Engineer: The target is an archaeal thioredoxin: MVEDEELEMIRARKLNALMEGKNKGDVRMAGTVEIITDATFESFIKKDKLVVIDCWAPWCGPCRALAPKIEELSNEMADKISFGKLNTDENEGVPMRFNISAIPTLLIFKNGNFVDRIVGSGTKEFMKSKFEKHL

The starting nanobody, numbered sequentially, is: QVQLQESGGGLEQPGGSLRLSCATSGVTSPIFLMGWYRQAPGKQRELVATFFRSGSTNYADFVEGRFTISRDNAKNTVYLQMNGLRPEDTAVYYCHAVTEDRPRGLHLFYWGQGTQVTVSS

Computed backbone of the complex, before any changes:
């Protein structure tokens, strides 16, 4: 139990470092989920009619389990929705503004305005239907 | 109702030391981590140190070995020993805890009210 949590944290740190390196050096990288910070947040939520931001942390196992589902949705809905992810350990402004008290949490913005959230993980179909409600 | 109560803040000289404490009450779910954040006037809150349930620790780069996070044997009180204090360490220091809700697949965040640390310039 304790060993499992530490291993998950180590894996999360390694994955996060790899993903950040790829985003910095290669715009043709797989996935349409962009890394968002407090500094880039405002411009990102205005990028598209509908924007979804995955709030996560490297030590959060359920957040890592959600990530592949978000990746799949970002590919399937790339023509309608922009997806980003924000590391809550490194960015405190956005979580504070939106009163994020649990992770994983998805924030949903329409035309730059906060319109909905999903707290916790769910099925890909559930999340897709929540997003489509706002299209 | 989970409550976090900080103590130990105050006024100190550069190079001095303070020891912050954070006691928890009302905890009904396992605590996954406890930690300290700080917020200087006009700035965003930033991570200082984390103590994981496993005993592992993590520190922000600006700590530079000056602060030590620890937990007593009661497991529901965390400390931050602050040595080599500098004027830029002046901030409100917040205790933070994360509990684990395995049935819902969530990690829940809790914050204390904060304790002021002031280091004279």
């Amino acid at each position: 139990m304790v060993e499992d949590e530490e291993l998950e944290m180590i894996r999360a740190r390694k994955l996060n470092a790899l993903m950040e390196g790829k985003n910095k050096g290669d715009v043709r990288m797989a996935g349409t989920v962009e890394i968002i910070t407090d500094a880039t947040f405002e411009s990102f939520i205005k990028k598209d009619k509908l924007v979804v931001i995955d709030c996560w942390a490297p030590w959060c196992g359920p957040c890592r389990a959600l990530a592949p589902k978000i990746e799949e949705l970002s590919n399937e809905m790339a023509d309608k929705i922009s997806f980003g992810k924000l590391n809550t350990d490194e960015n405190e402004g956005v979580p504070m503004r939106f009163n994020i008290s649990a992770i994983p949490t998805l924030l949903i913005f329409k035309n730059g305005n906060f319109v909905d959230r999903i707290v916790g993980s769910g099925t890909k179909e559930f999340m897709k239907s929540k997003f489509e409600k706002h299209l | 109702q989970v409550q976090l109560q900080e103590s130990g803040g105050g006024l100190e000289q550069p190079g001095g030391s303070l020891r912050l404490s954070c006691a928890t009450s009302g905890v009904t779910s396992p605590i996954f981590l406890m930690g300290w954040y700080r917020q200087a006037p006009g700035k965003q809150r930033e991570l200082v140190a984390t103590f994981f349930r496993s005993g592992s620790t993590n520190y922000a780069d600006f700590v530079e070995g000056r602060f030590t996070i620890s937990r007593d044997n009661a497991k529901n009180t965390v400390y931050l020993q602050m040595n080599g204090l500098r004027p830029e360490d002046t901030a409100v220091y917040y205790c933070h805890a994360v509990t684990e809700d395995r049935p819902r697949g969530l990690h829940l965040f809790y914050w204390g009210q904060g304790t002021q640390v002031t280091v004279s310039s």

Analyst: Every structure and binding effect here comes from computation, not experiment.

Engineer: Imagine mutating the nanobody's Asn58 to Ser and Leu108 to Ile. Asn58 in CDR2 has no steady contact, while Leu108 in CDR3 rests against target Ala102. How would affinity compare?

Analyst: Predicted affinity is comparable, so the start remains the baseline. Ser58 grazes target Arg13, and Ile108 brushes target Ser101 and Ala102, probably too lightly to matter.

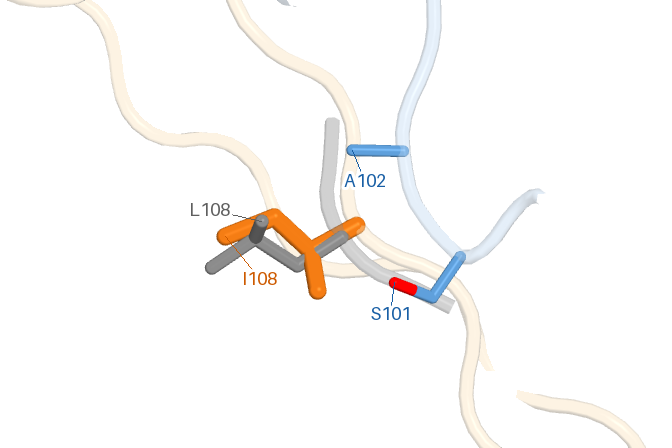
Leu108 to Ile, old side chain gray and new orange, with target Ser101 and Ala102 in blue. In every panel, a dashed line is a polar contact in that particular model; the discussion ignores those that don't recur across predictions.

Engineer: Ser54 in CDR2 meets target Val2, and Gly105 in CDR3 skims target Pro62, Ile103 and Pro104. Would a variant with Ser54 to Pro and Gly105 to Leu bind less well?

Analyst: No, it is predicted to bind about as well, and the baseline stays. In a shifted pose, Pro54 loses steady contact, Leu105 meets target Pro62 and Ser121, and binder His107 reaches target Cys60. Gains and losses may cancel.

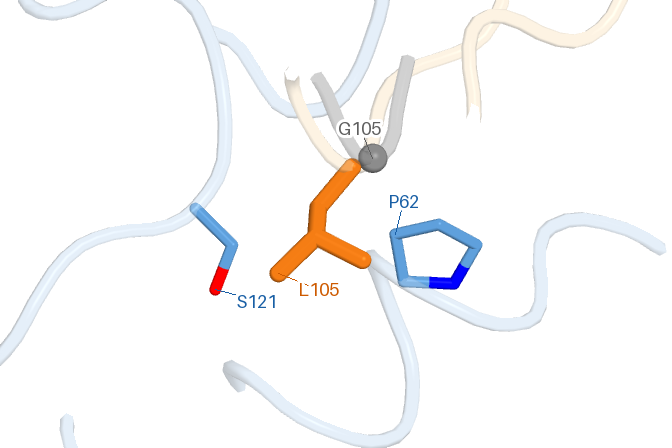
Gly105 to Leu, with target Pro62 and Ser121.

Engineer: Phe32 in CDR1 lies against target Glu5 and Trp59. How would you classify Phe32 to His together with Leu108 to Ile?

Analyst: Neutral in the predictions, so neither is kept. His32 still contacts target Trp59 and hydrogen-bonds to its backbone, suggesting one ring can replace the other. Ile108 again makes only light contact.

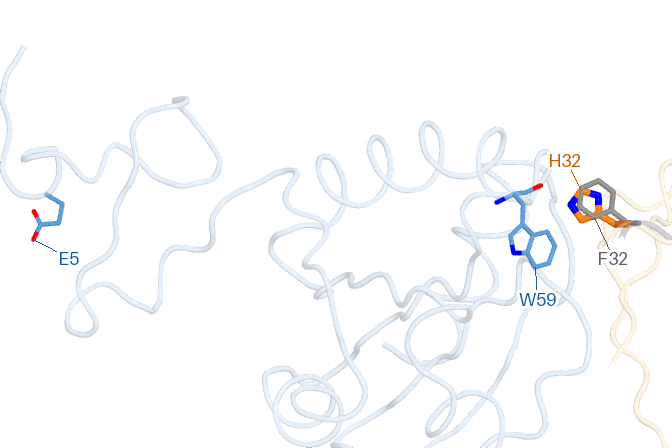
Phe32 to His, with target Glu5 and Trp59.

Engineer: Ser56 in CDR2 hydrogen-bonds to target Glu6. Does Ser56 to Trp compromise recognition?

Analyst: No, predicted recognition improves, and this becomes the baseline. Trp56 has no steady partner, but binder His107 gains contact with target Cys60. That contact also appears in neutral variants, so the improvement remains unexplained.

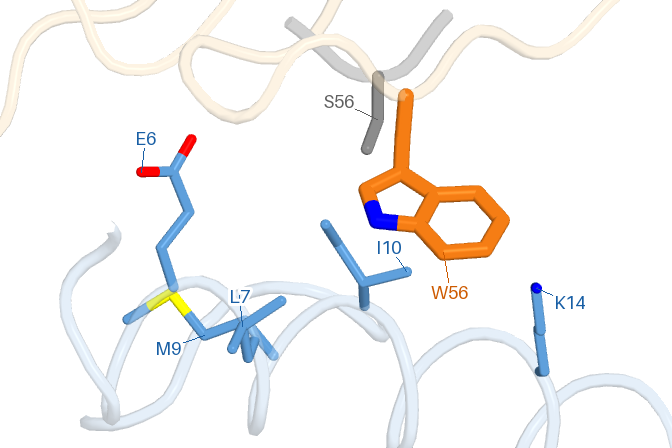
Ser56 to Trp, with target Glu6, Met9 and Ile10.

Engineer: Phe32 now touches target Met9 and Trp59, and Phe52 in CDR2 touches target Arg13 and Trp59. Does Phe32 to Trp with Phe52 to Leu enhance binding?

Analyst: No, predicted binding falls sharply, and no reliable pose emerges. Enlarging one ring and removing another may spoil the fit around target Trp59.

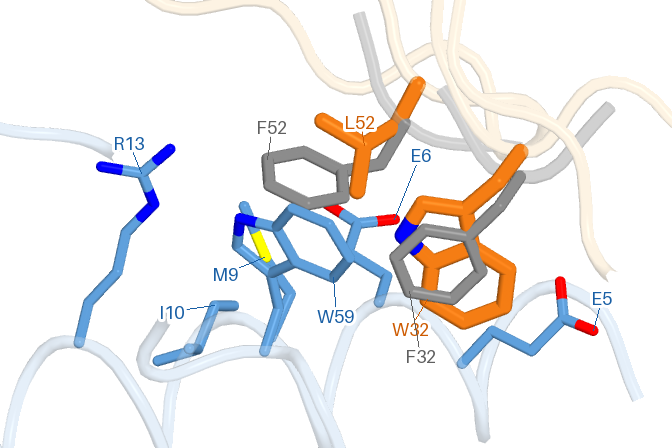
Phe32 to Trp and Phe52 to Leu, with target Met9, Arg13 and Trp59.

Engineer: Trp56 lacks steady contact, and Gly105 only skims the patch around target Pro62. Is Trp56 to Tyr with Gly105 to Val beneficial, detrimental or neutral?

Analyst: Neutral, as modelled, so the baseline holds. Tyr56 also finds no steady partner. Val105 leans on target Pro62 while binder Leu108 loses its packing against target Ala102, possibly an even trade.

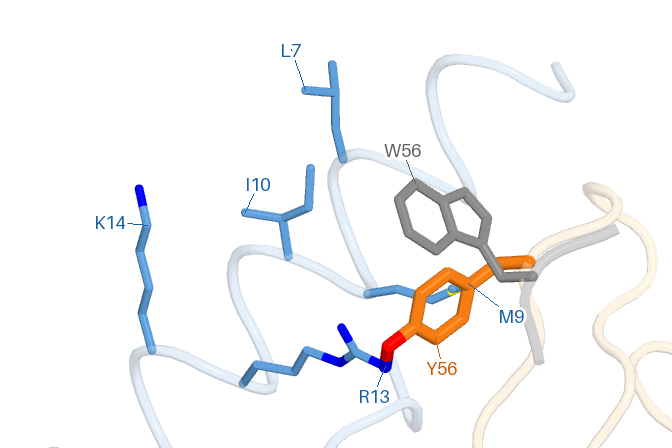
Trp56 to Tyr, with target Met9, Ile10 and Arg13.

Engineer: In CDR3, Arg102 has no steady contact and Leu108 meets target Ala102. How would affinity compare after Arg102 to Val and Leu108 to Ile?

Analyst: Predicted affinity is higher, and both carry forward. Val102 has no steady contact, and Ile108 brushes target Ser101 and Ala102. The benefit may be indirect: binder Ser54 regains target Val2, and binder Tyr59 gains a backbone hydrogen bond to target Arg13.

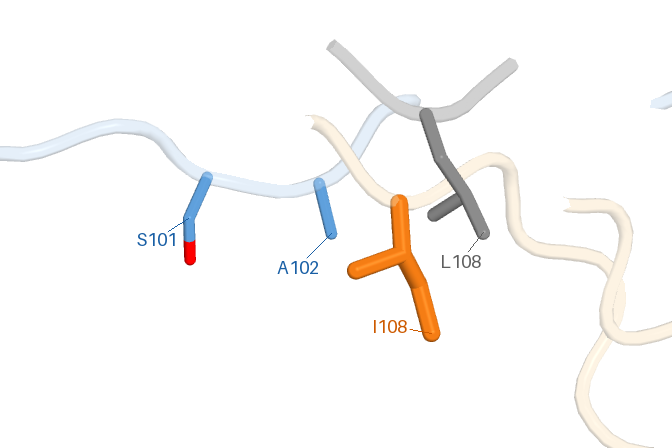
Leu108 to Ile, with target Ser101 and Ala102.

Engineer: Ser54 touches target Val2, and Leu106 in CDR3 sits against target Val119 and Gly120. Would Ser54 to Phe with Leu106 to Lys bind less well?

Analyst: Yes, predicted binding is far weaker, with no dependable pose. Added bulk at 54 or a charge beside a nonpolar patch could be responsible.

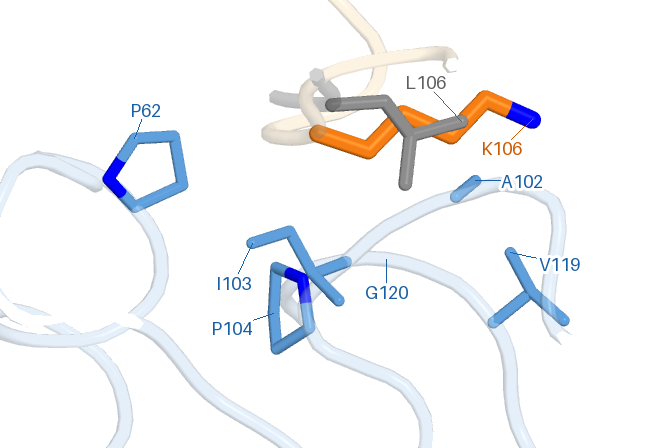
Leu106 to Lys, with target Pro62, Val119 and Gly120.

Engineer: Leu33 in CDR1 contacts target Trp59. How would you classify Leu33 to Val, paired with Ser54 to Tyr beside target Val2?

Analyst: Strongly affinity-reducing in the predictions, and the pose is uncertain. Both variants with an aromatic at 54 fare badly, which suggests crowding, though neither isolates it.

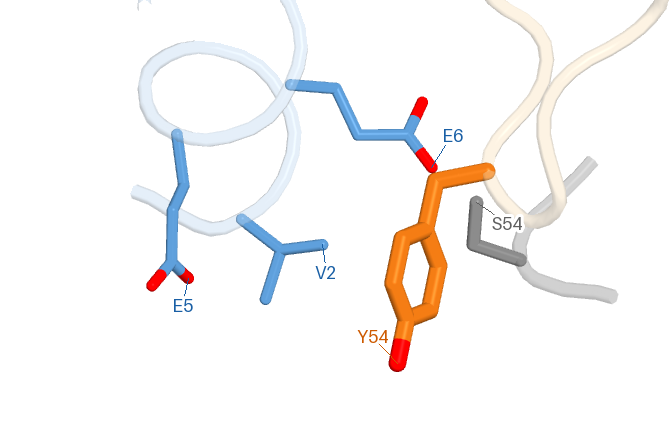
Ser54 to Tyr, with target Val2, Glu5 and Glu6.

Engineer: Pro30 in CDR1 has no steady contact, and Val98 in CDR3 touches target Trp59. Do Pro30 to Ser and Val98 to Ala compromise recognition?

Analyst: No, computed recognition improves, giving a new baseline. Ser30 remains unengaged and Ala98 still meets target Trp59, while contacts from CDR2 to target Val2, Met9 and Arg13 disappear. The pair may let the loops settle more easily around the tryptophan.

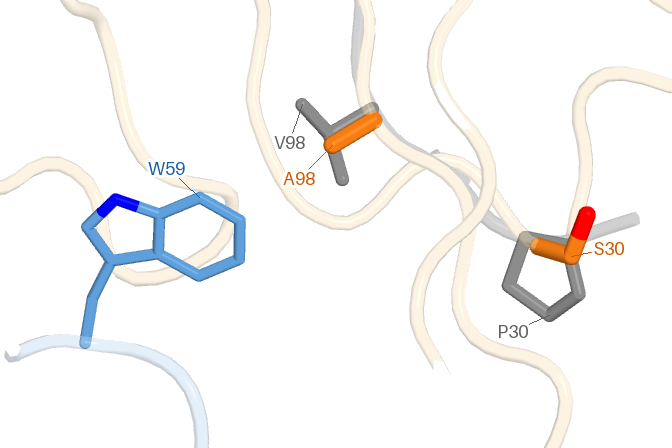
Val98 to Ala and Pro30 to Ser, with target Trp59.

Engineer: Phe109 in CDR3 nestles among target Trp59, Ser101 and Ile103, hydrogen-bonding backbone to backbone with that serine. Does Phe109 to His enhance binding?

Analyst: No, it greatly reduces predicted binding and leaves no trustworthy pose. A smaller, more polar ring probably suits this largely hydrophobic site poorly.

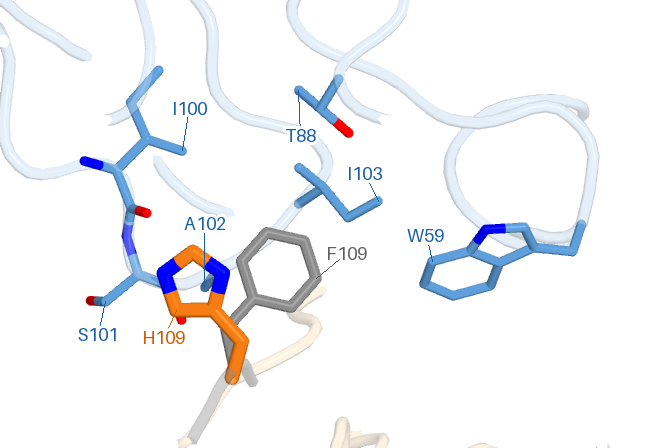
Phe109 to His, overlaid on the earlier pose, with target Trp59, Ser101 and Ile103.

Engineer: Phe32 and Phe52 both rest on target Trp59. Which label fits Phe32 to Met with Phe52 to Leu: beneficial, detrimental or neutral?

Analyst: Detrimental, by a large predicted margin. Leu52 still touches target Trp59, but Met32 has no steady contact, and binder Arg45 loses its salt bridge to target Glu92. Losing the ring at 32 may matter, though the two mutations aren't separated.

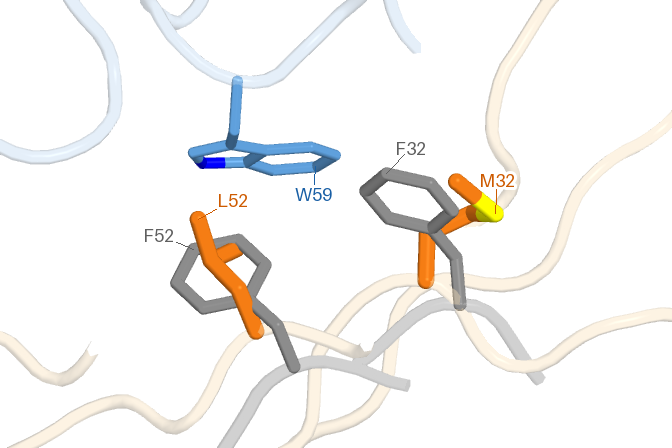
Phe32 to Met and Phe52 to Leu, with target Trp59.

Engineer: In CDR3, Arg104 grazes target Gly120 and Ser121, while Leu106 contacts target Ala102, Val119 and Gly120. Imagine Arg104 to Thr with Leu106 to Phe. How would affinity compare?

Analyst: Expected affinity is much lower, without a reliable pose. A rigid ring at 106 may be too bulky, though losing the arginine could also contribute.

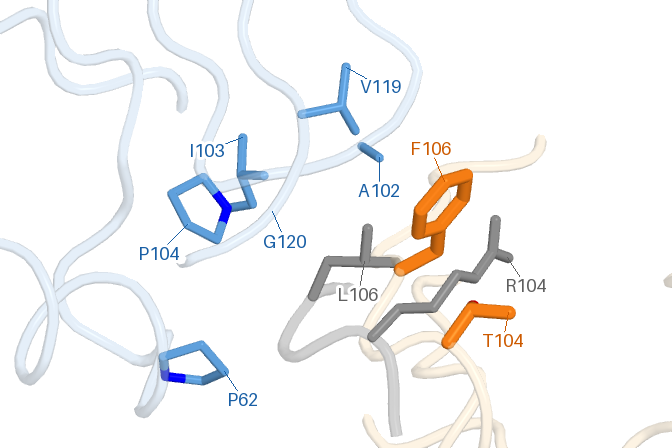
Leu106 to Phe and Arg104 to Thr, overlaid on the earlier pose, with target Ala102, Val119 and Gly120.

Engineer: Would Phe52 to Pro, removing a ring that touches target Trp59, weaken binding?

Analyst: Yes, predicted binding drops steeply, and the placement is uncertain. Proline removes aromatic surface and restricts the backbone, which this baseline apparently cannot accommodate.

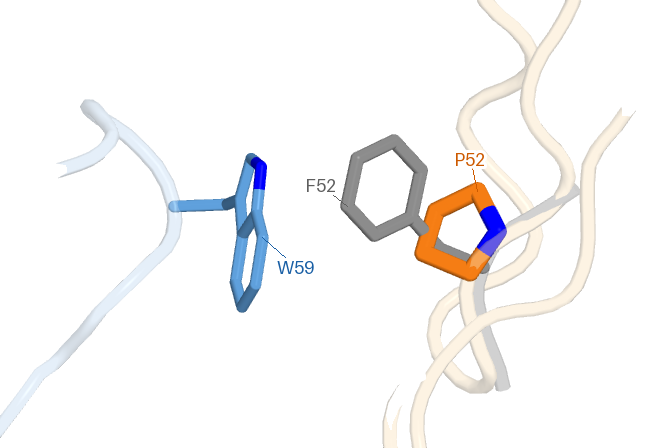
Phe52 to Pro, overlaid on the earlier pose, with target Trp59.

Engineer: How would you classify Phe52 to Pro combined with Leu106 to Ala, which trims the side chain against target Ala102, Val119 and Gly120?

Analyst: Affinity-enhancing in the predictions, and both are kept. The pose shifts: Pro52 has no steady contact, and Ala106 lightly touches target Pro62, Ile103, Pro104 and Gly120. In the binder's framework, Tyr37 leaves target Glu92 to hydrogen-bond with target Asp89, and Gln44 hydrogen-bonds to target Asn91. Since Pro52 alone fares badly, Ala106 makes the difference in this pairing, perhaps by making room for the nanobody to reseat.

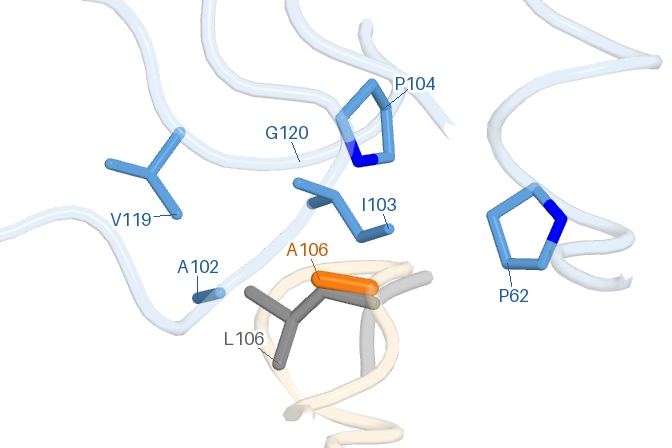
Leu106 to Ala, with target Pro62, Ile103, Pro104 and Gly120.

Engineer: Leu33 still lies against target Trp59. Does Leu33 to Val alone compromise recognition?

Analyst: Yes, predicted recognition is compromised, so leucine stays. Val33 makes no steady contact, probably being too short to reach the tryptophan.

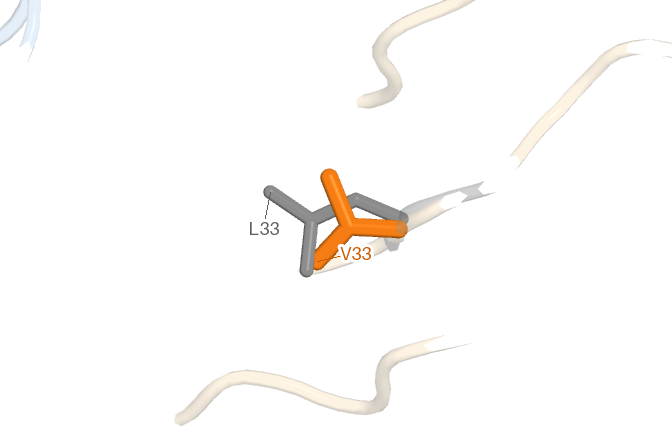
Leu33 to Val, with the old binder overlaid on the new pose.

Engineer: Which design is best overall?

Analyst: The one carrying Pro30 to Ser, Phe52 to Pro, Ser56 to Trp, Val98 to Ala, Arg102 to Val, Leu106 to Ala and Leu108 to Ile. It is predicted to bind far better than the start, with a confidently modelled interface.

Its sequence is: QVQLQESGGGLEQPGGSLRLSCATSGVTSSIFLMGWYRQAPGKQRELVATFPRSGWTNYADFVEGRFTISRDNAKNTVYLQMNGLRPEDTAVYYCHAATEDVPRGAHIFYWGQGTQVTVSS

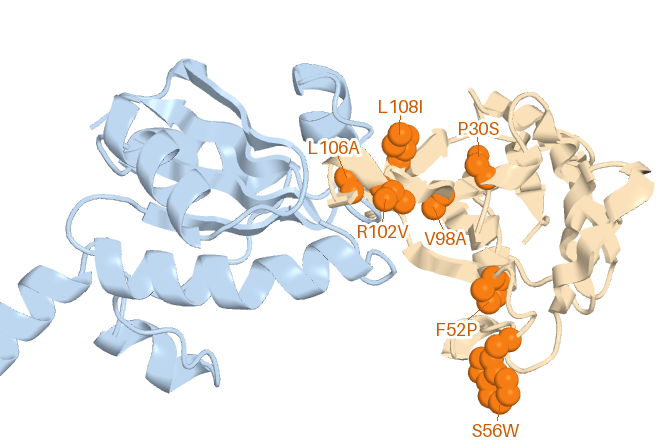
The final complex, target pale blue and binder pale orange, with side chains that differ from the start as orange spheres.

Engineer: What does this target want from a binder?

Analyst: The predictions favor surrounding target Trp59 with rings and nonpolar side chains, here binder Phe32, Leu33, His96, Ala98, His107 and Phe109. Backbone hydrogen bonds join binder Gly105, His107 and Phe109 to target Ser121, Ile103 and Ser101, respectively. The binder's Tyr37, Gln44 and Arg45 supply polar partners for target Asp89, Asn91 and Glu92.

They also favor a hydrophobic ring at binder position 109, leucine's reach at 33, and a small residue at 106 alongside Pro52. They argue against His109, Val33, and Pro52 while Leu106 remains. Aromatics at 54, Lys or Phe at 106, and Trp or Met at 32 with Leu52 look unfavorable too, though only paired mutations support those cautions.